Student: A tryptophan flanked by lysines sits in the chosen site on MJ0290, an uncharacterized protein from Methanocaldococcus jannaschii.

The target sequence is MKCISKQGEIKELIKNGKINDVLQLIEEDTLLLEEIYGFLKSDDIQLKITCLAILGNLYLKGKVQITQLIKHLEEVLLENDKDAILNALLILKEIPEVYQEDLLKRIILKYIGKDIKDCEDDKDKSTLPSVKRDKIMIIFEILKAVKNKELKKTKIMYAANLDWKTFRNYIGYLLDNEFIRKTDGVYTLTPKGELLLEKIEEVFRLIYPDK

The starting minibinder, with three helices, is MSLLEEAFAITVENVRRVKTGEITLEEMFDMQEEILDLFERLYGDDDEVMDSLWRILKRGLREAREFLAQ

Modelled complex:
């Protein structure tokens, strides 16, 4: 009769939801932690979720260091499986808040950055002179976005490809100088703003004659 | 950070609703505007938080728009 290995025993216990039995085995032989780390990379979502719960429990018992926990949580949070992500977030609440905030910030920035294809913002470039929009281009794109429209800030930011800091600064300047008007959160172009836009367009036709 | 997690979850759900036709892209912009308004009232002086939020909201809007363009 062939004996079941400890790896096979752990996998079977996990699939049957016997988390306490797995925890006892790992407390008796901490080298079995490597099996848990391996299962976290499995395509089997039930196995992965159960192993996340095991890892969280071991952290609370002092058997797993916070840096090891964070590493594996980060890997799971970058995956596209909603159930795995939700379970990882539940475990995240058990670590000190400063680590929670740091990890979530990193995850959000990585998620946002993976698929940006329309425009590269140069905020992450530190070694070379970067191409960035000058102030006149930013003003032009805002005024063009609101021309003949009534837009709220989300549509302006999307249309003109602005981050929050840039939007806040330039929209404030445009409002203070009455190039735009805000009523009940809606932005519209004033006659003064229409004139400014027209003059900028004339300059751009001279600089960029084919556009 | 729990509020950013909620914004992320709401955005994912809004993308799903656009993909199923439950809401329009215009309705999604309105919902994302409400989230941005809330954060502005609570964290408007914190450009880092507001920029992090906007990246979440913008990615969702882009994903929904690209789906509808197929």
């Amino acid at each position: 009769m062939k004996c079941i290995s400890k790896q096979g025993e752990i996998k079977e216990l996990i699939k049957n939801g016997k988390i306490n039995d797995v925890l006892q085995l790992i407390e008796e032989d901490t080298l079995l932690l490597e099996e848990i780390y391996g299962f976290l990379k499995s395509d089997d979502i039930q196995l992965k979720i159960t192993c996340l719960a095991i890892l969280g429990n071991l952290y609370l018992k002092g058997k797993v260091q916070i840096t090891q926990l964070i590493k594996h949580l980060e890997e799971v949070l970058l995956e596209n499986d909603k159930d795995a992500i939700l379970n990882a977030l539940l475990i995240l609440k058990e670590i000190p808040e400063v680590y929670q905030e740091d990890l979530l910030k990193r995850i959000i920035l990585k998620y946002i950055g993976k698929d940006i294809k329309d425009c590269e913002d140069d905020k992450d470039k530190s070694t070379l002179p970067s191409v960035k929009r000058d102030k006149i281009m930013i003003i032009f794109e805002i005024l063009k976005a609101v021309k003949n429209k009534e837009l709220k800030k989300t549509k302006i930011m999307y249309a003109a490809n602005l981050d929050w800091k840039t939007f806040r600064n330039y929209i404030g300047y445009l409002l203070d100088n009455e190039f735009i008007r805000k009523t009940d959160g809606v932005y519209t172009l004033t006659p003064k703003g229409e004139l400014l836009l027209e003059k900028i367009e004339e300059v751009f036709r001279l600089i960029y004659p084919d556009k | 950070m729990s509020l950013l997690e909620e914004a992320f979850a709401i955005t994912v759900e809004n993308v799903r609703r656009v993909k199923t036709g439950e809401i329009t892209l215009e309705e999604m912009f309105d919902m994302q505007e409400e989230i941005l308004d809330l954060f502005e009232r609570l964290y408007g002086d914190d450009d880092e938080v507001m920029d992090s939020l906007w990246r979440i909201l913008k990615r969702g809007l882009r994903e929904a728009r690209e789906f509808l363009a197929q």

How should I read the comparisons?

Tutor: All structures and outcomes here are predicted, not measured, and real binding may differ. The binder has 70 residues, and every target residue we discuss carries a higher number than that.

Student: What does F8W/F29Q/L36Y do to the start?

Tutor: It is expected to hurt badly. Trp8 and Tyr36 both reach more of the target, but Gln29 only grazes Thr154, Lys155 and Tyr158, where Phe29 rests. Losing that ring may outweigh the additions, though the substitutions aren't separated.

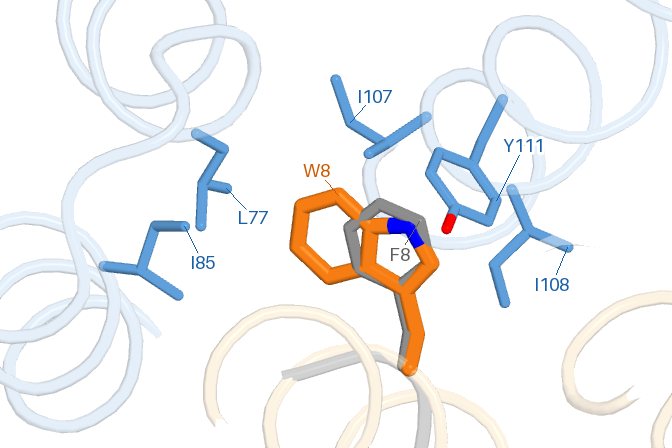
F8W is shown near target Ile85, Ile108 and Tyr111, with the old side chain gray, the new one orange and the target's residues blue. These views use one predicted model apiece and draw its polar contacts as dashes; the text goes by what most predictions agree on, which may be fewer bonds.

Student: And D47Y/W54F/R59S?

Tutor: That design comes out behind the start in the prediction. Phenylalanine lacks the ring NH of Trp54, and the hydrogen bond to the target's Leu162 backbone disappears. Tyr47 and Ser59 also give up salt bridges to Arg168 and Asp115, respectively.

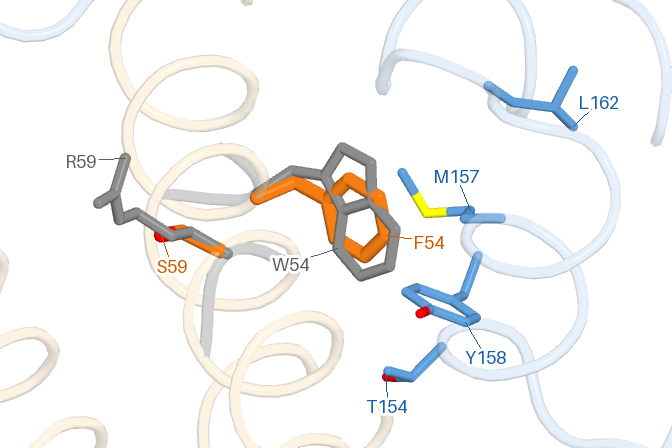
W54F and R59S appear with target Thr154, Met157, Tyr158 and Leu162.

Student: How does F29Q/R55W/K58R fare?

Tutor: It is expected to hurt too. Of Phe29's partners, Gln29 keeps only Lys155. Trp55 trades Ile112 for Ile108 and Ile116, and position 58 loses its hydrogen bond to Asn161 as the binder moves.

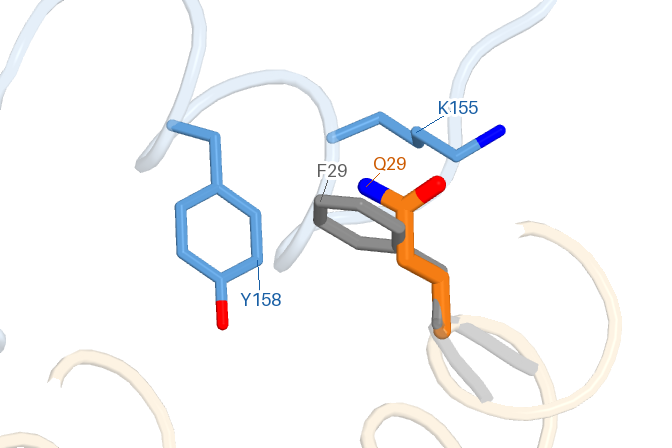
F29Q is drawn beside target Lys155 and Tyr158.

Student: What about Q32S alone?

Tutor: It comes out ahead in the prediction and becomes the running best. Either side chain on this second helix only brushes target Thr154, but binder Leu36 now settles against that threonine. Perhaps the smaller serine makes room.

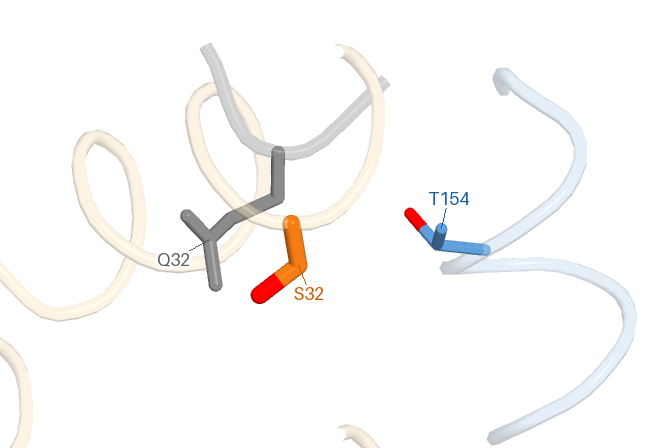
Q32S is shown with target Thr154.

Student: With Ser32 kept, what does E5L/A9Q/D37Q/G60Y do?

Tutor: The prediction is about level. Leu5 spreads onto the target's hydrophobic Leu89 and Leu92, Gln9 meets Leu89, and Tyr60 hydrogen-bonds to Tyr111. Losing Asp37's salt bridge to Lys153 may offset that, and none of these is kept.

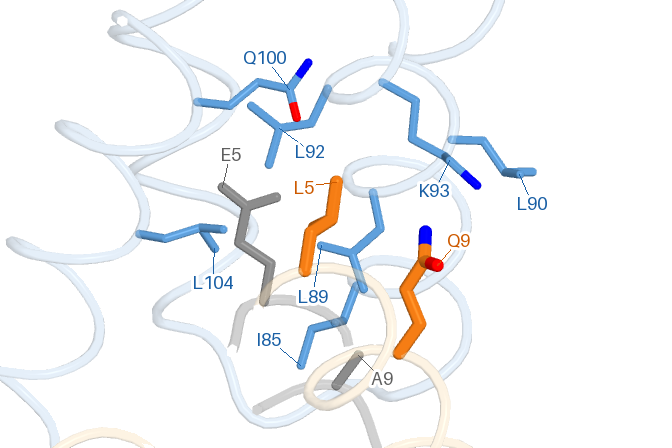
E5L and A9Q appear near target Leu89, Leu92, Lys93 and Leu104.

Student: And D47Y/D51Y/W54M, on the third helix?

Tutor: Together they are expected to hurt. Trp54 spans Thr154, Met157, Tyr158 and Asp163 and bonds to the Leu162 backbone, whereas methionine reaches only Met157. The tyrosines touch the target but forfeit the Arg168 salt bridge and a hydrogen bond to Trp164's backbone.

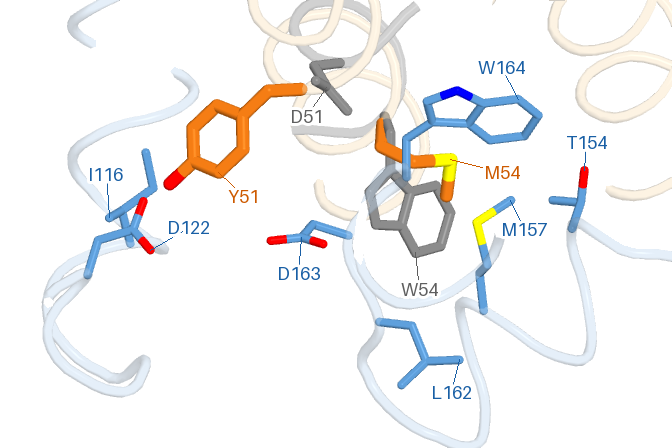
W54M and D51Y are shown with target Met157, Leu162, Asp163 and Trp164.

Student: Where does R16L/M50V/L61W land?

Tutor: Behind the running best in the prediction. Leu16 finds a hydrophobic patch, Val50 stays against Trp164, and Trp61 adds Thr154. However, the binder shifts and Phe29 leaves Thr154 and Tyr158, possibly displaced by the bulky tryptophan.

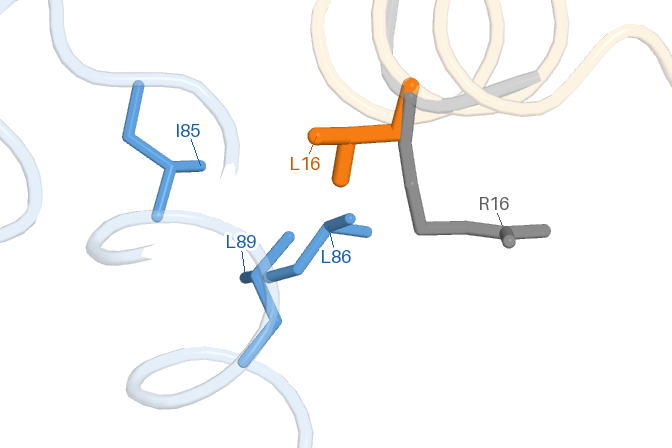
R16L is drawn with target Ile85, Leu86 and Leu89.

Student: What about just D51E?

Tutor: It is expected to make little difference and isn't kept. The longer acid retains the bond to Trp164's backbone and lies against Asp163 and Trp164, but remains near Asp163's negative charge.

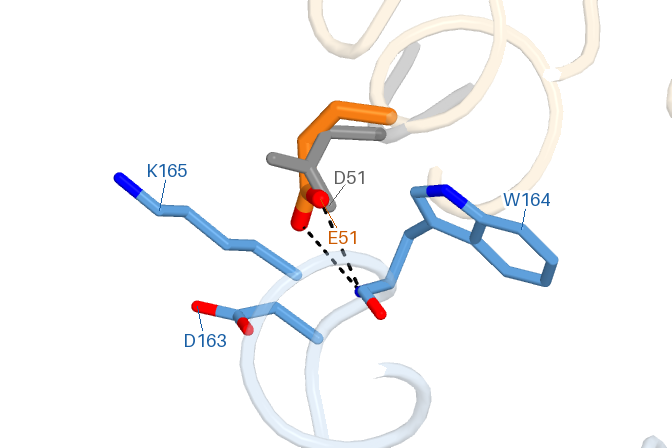
D51E appears beside target Asp163, Trp164 and Lys165.

Student: How does R16E/F29D/D47K/R59Y compare?

Tutor: It comes out far behind in the prediction. Asp29 gains a salt bridge to Lys155 but abandons Tyr158, and Lys47 cannot pair with Arg168. Binder Glu33 and Glu40 also lose bonds to Thr154 and Lys153. New contacts from Glu16 and Tyr59 apparently don't compensate.

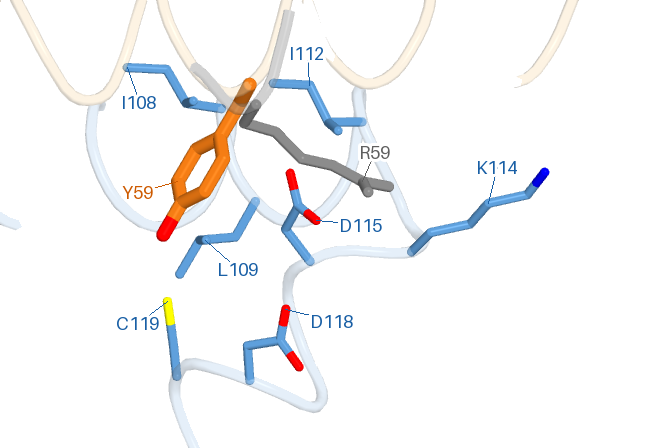
R59Y is shown among target Ile108, Leu109, Ile112, Asp115 and Cys119.

Student: And M1Q, at the binder's tip?

Tutor: Essentially no change is predicted, so Met1 stays. Glutamine lets go of target Leu89 and Lys93, which suggests that those contacts contribute little.

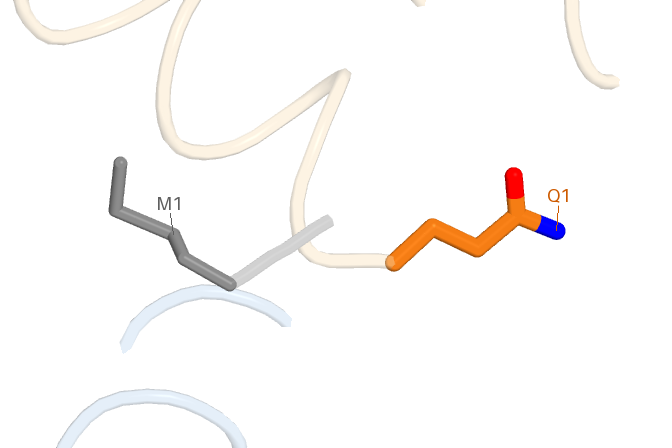
M1Q is shown with no target residue close enough to draw.

Student: What happens with E26D/M31A/D51E/R65D?

Tutor: This set is expected to help and joins Ser32 in the running best. Asp65 adds a hydrogen bond to target Tyr158, where arginine only leans; a carboxylate suits a tyrosine hydroxyl. Asp26 keeps the Lys155 salt bridge, and position 31 stays off the interface. Since D51E alone is neutral, Asp65 is a plausible cause, but no design isolates it.

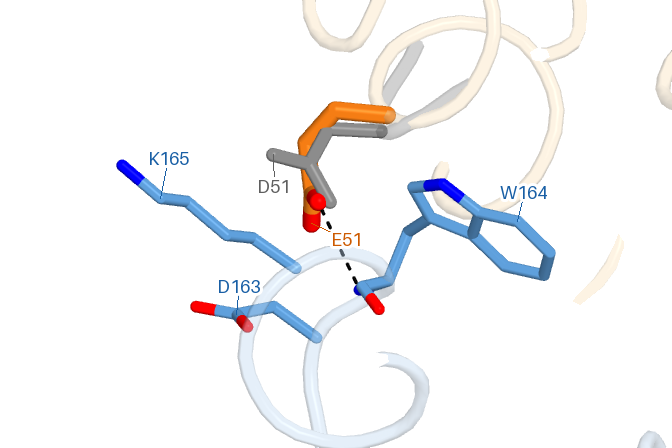
D51E is drawn with target Asp163, Trp164 and Lys165.

Student: From there, what about D26Y/F29V/D37E/G44W?

Tutor: The prediction puts it far behind. Tyr26 loses the Lys155 salt bridge, and the small Val29 misses Thr154 and Tyr158. Glu37 switches from Lys153 to Lys152, while Trp44, in a loop, hardly reaches Arg168.

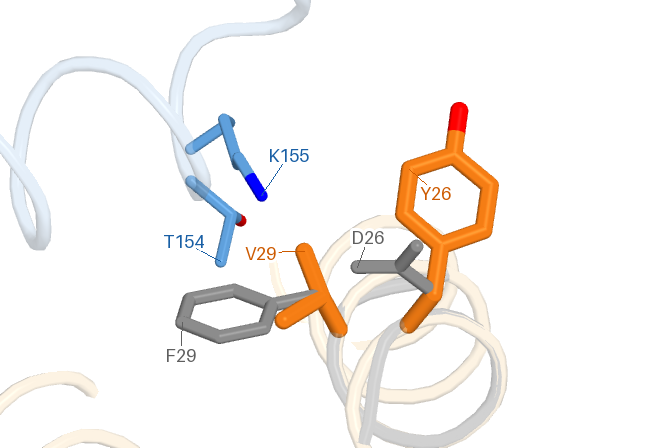
F29V and D26Y appear with target Thr154 and Lys155.

Student: And L3K/D47M/K58R?

Tutor: It comes out about even and isn't carried forward. Position 3 has no lasting contact either way, Met47 exchanges the Arg168 salt bridge for contact with Lys165, and position 58 moves its hydrogen bond from Asn161 to Leu162's backbone.

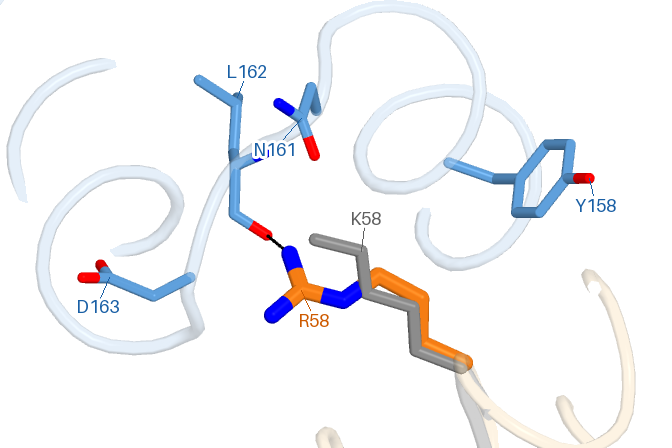
K58R is shown near target Tyr158, Asn161, Leu162 and Asp163.

Student: What does D26E/F29Y/D47E do?

Tutor: It is expected to hurt slightly. Glu26 and Tyr29 keep their predecessors' partners, but Glu47 loses Arg168, and binder Glu33 and Leu36 sit less snugly on Thr154. Retaining a ring at 29 may limit the damage.

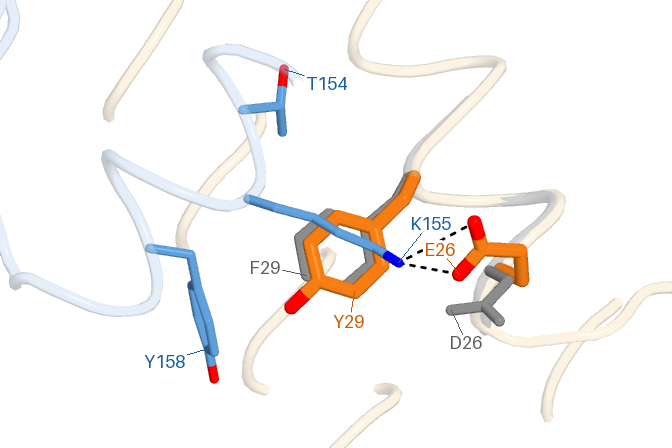
F29Y and D26E are drawn beside target Thr154, Lys155 and Tyr158.

Student: How about D37N/G44P/K58R?

Tutor: It comes out slightly ahead in the prediction and becomes the running best. Asn37 holds Lys153 by a hydrogen bond instead of a salt bridge, and Arg58 again trades Asn161 for Leu162's backbone. Pro44 has no stable target contact but might stiffen its loop. The contacts don't settle which matters.

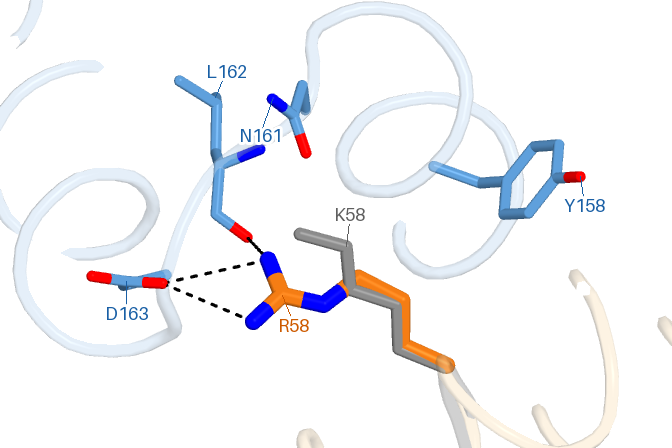
K58R appears with target Tyr158, Asn161, Leu162 and Asp163.

Student: And M1Q/R58K/L61K?

Tutor: That combination is expected to hurt. Lys58 drops the Leu162 bond, and although both lysines touch Tyr158, binder Asp65 loses hold of it. Gln1 releases Leu89 and Lys93, but M1Q alone is neutral earlier, so the lysines are the likelier cause.

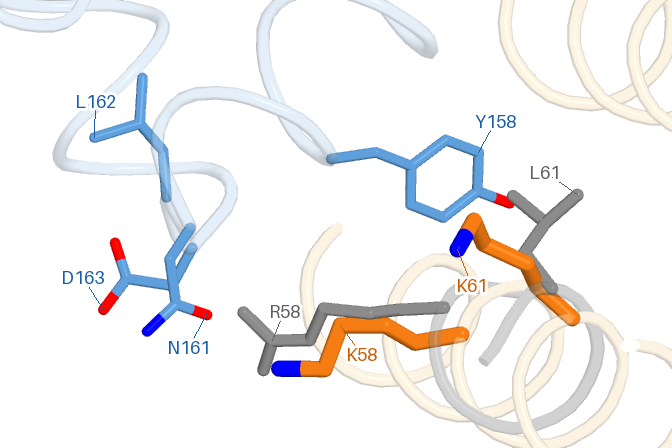
R58K and L61K are shown near target Tyr158, Asn161 and Leu162.

Student: What does M50L change?

Tutor: Very little in the prediction, and Met50 stays. Both side chains rest on target Trp164, so either hydrophobic residue seems to serve.

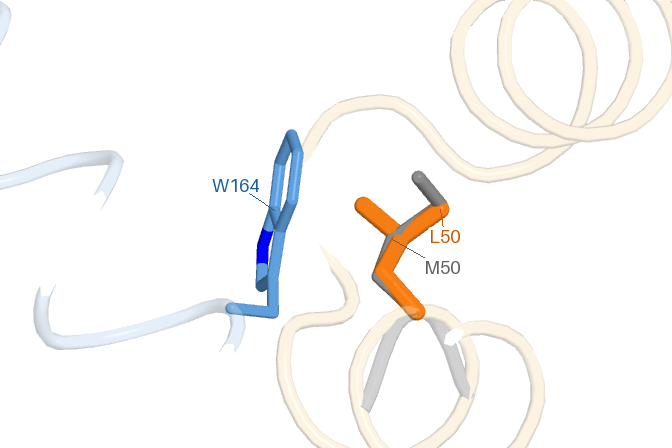
M50L is drawn beside target Trp164.

Student: Which design is best overall?

Tutor: The one carrying E26D/M31A/Q32S/D37N/G44P/D51E/K58R/R65D, which comes out far ahead of the start, with a confidently predicted interface.

Its sequence is MSLLEEAFAITVENVRRVKTGEITLDEMFDASEEILNLFERLYPDDDEVMESLWRILRRGLREADEFLAQ

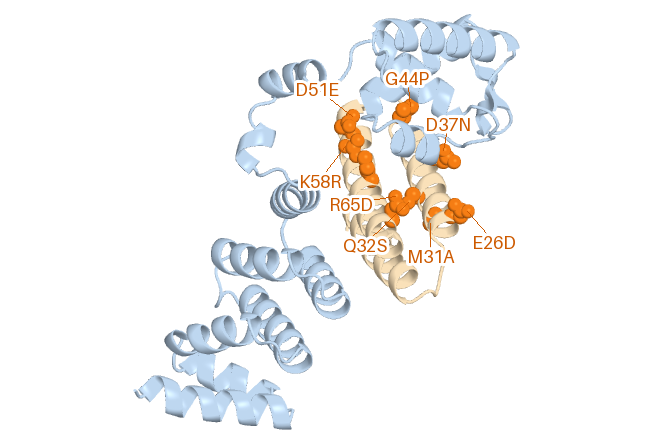
The final complex shows the target in pale blue and the binder in pale orange, with side chains that differ from the start as orange spheres.

Student: So what does this target want from a binder?

Tutor: The predictions favor aromatic rings at binder positions 29 and 54, covering target Thr154 and Tyr158, with Trp54 also bonding to the Leu162 backbone. Every design replacing either falls behind, though always alongside other substitutions. Around them, the favored design has hydrophobic Leu61 on Tyr158, and Leu36 and Met50 on Trp164, with leucine tolerated at 50 and a small serine preferred at 32.

Its polar contacts come from acids at 26, 33 and 40 facing target Lys155 and Lys153, Asp65 bonding to Tyr158, and Glu51 and Arg58 bonding to the target's backbone. The predictions argue against small or polar residues at 29 and against paired lysines at 58 and 61. They also show no reward for extra first-helix contacts when the hold around Thr154 and Tyr158 loosens.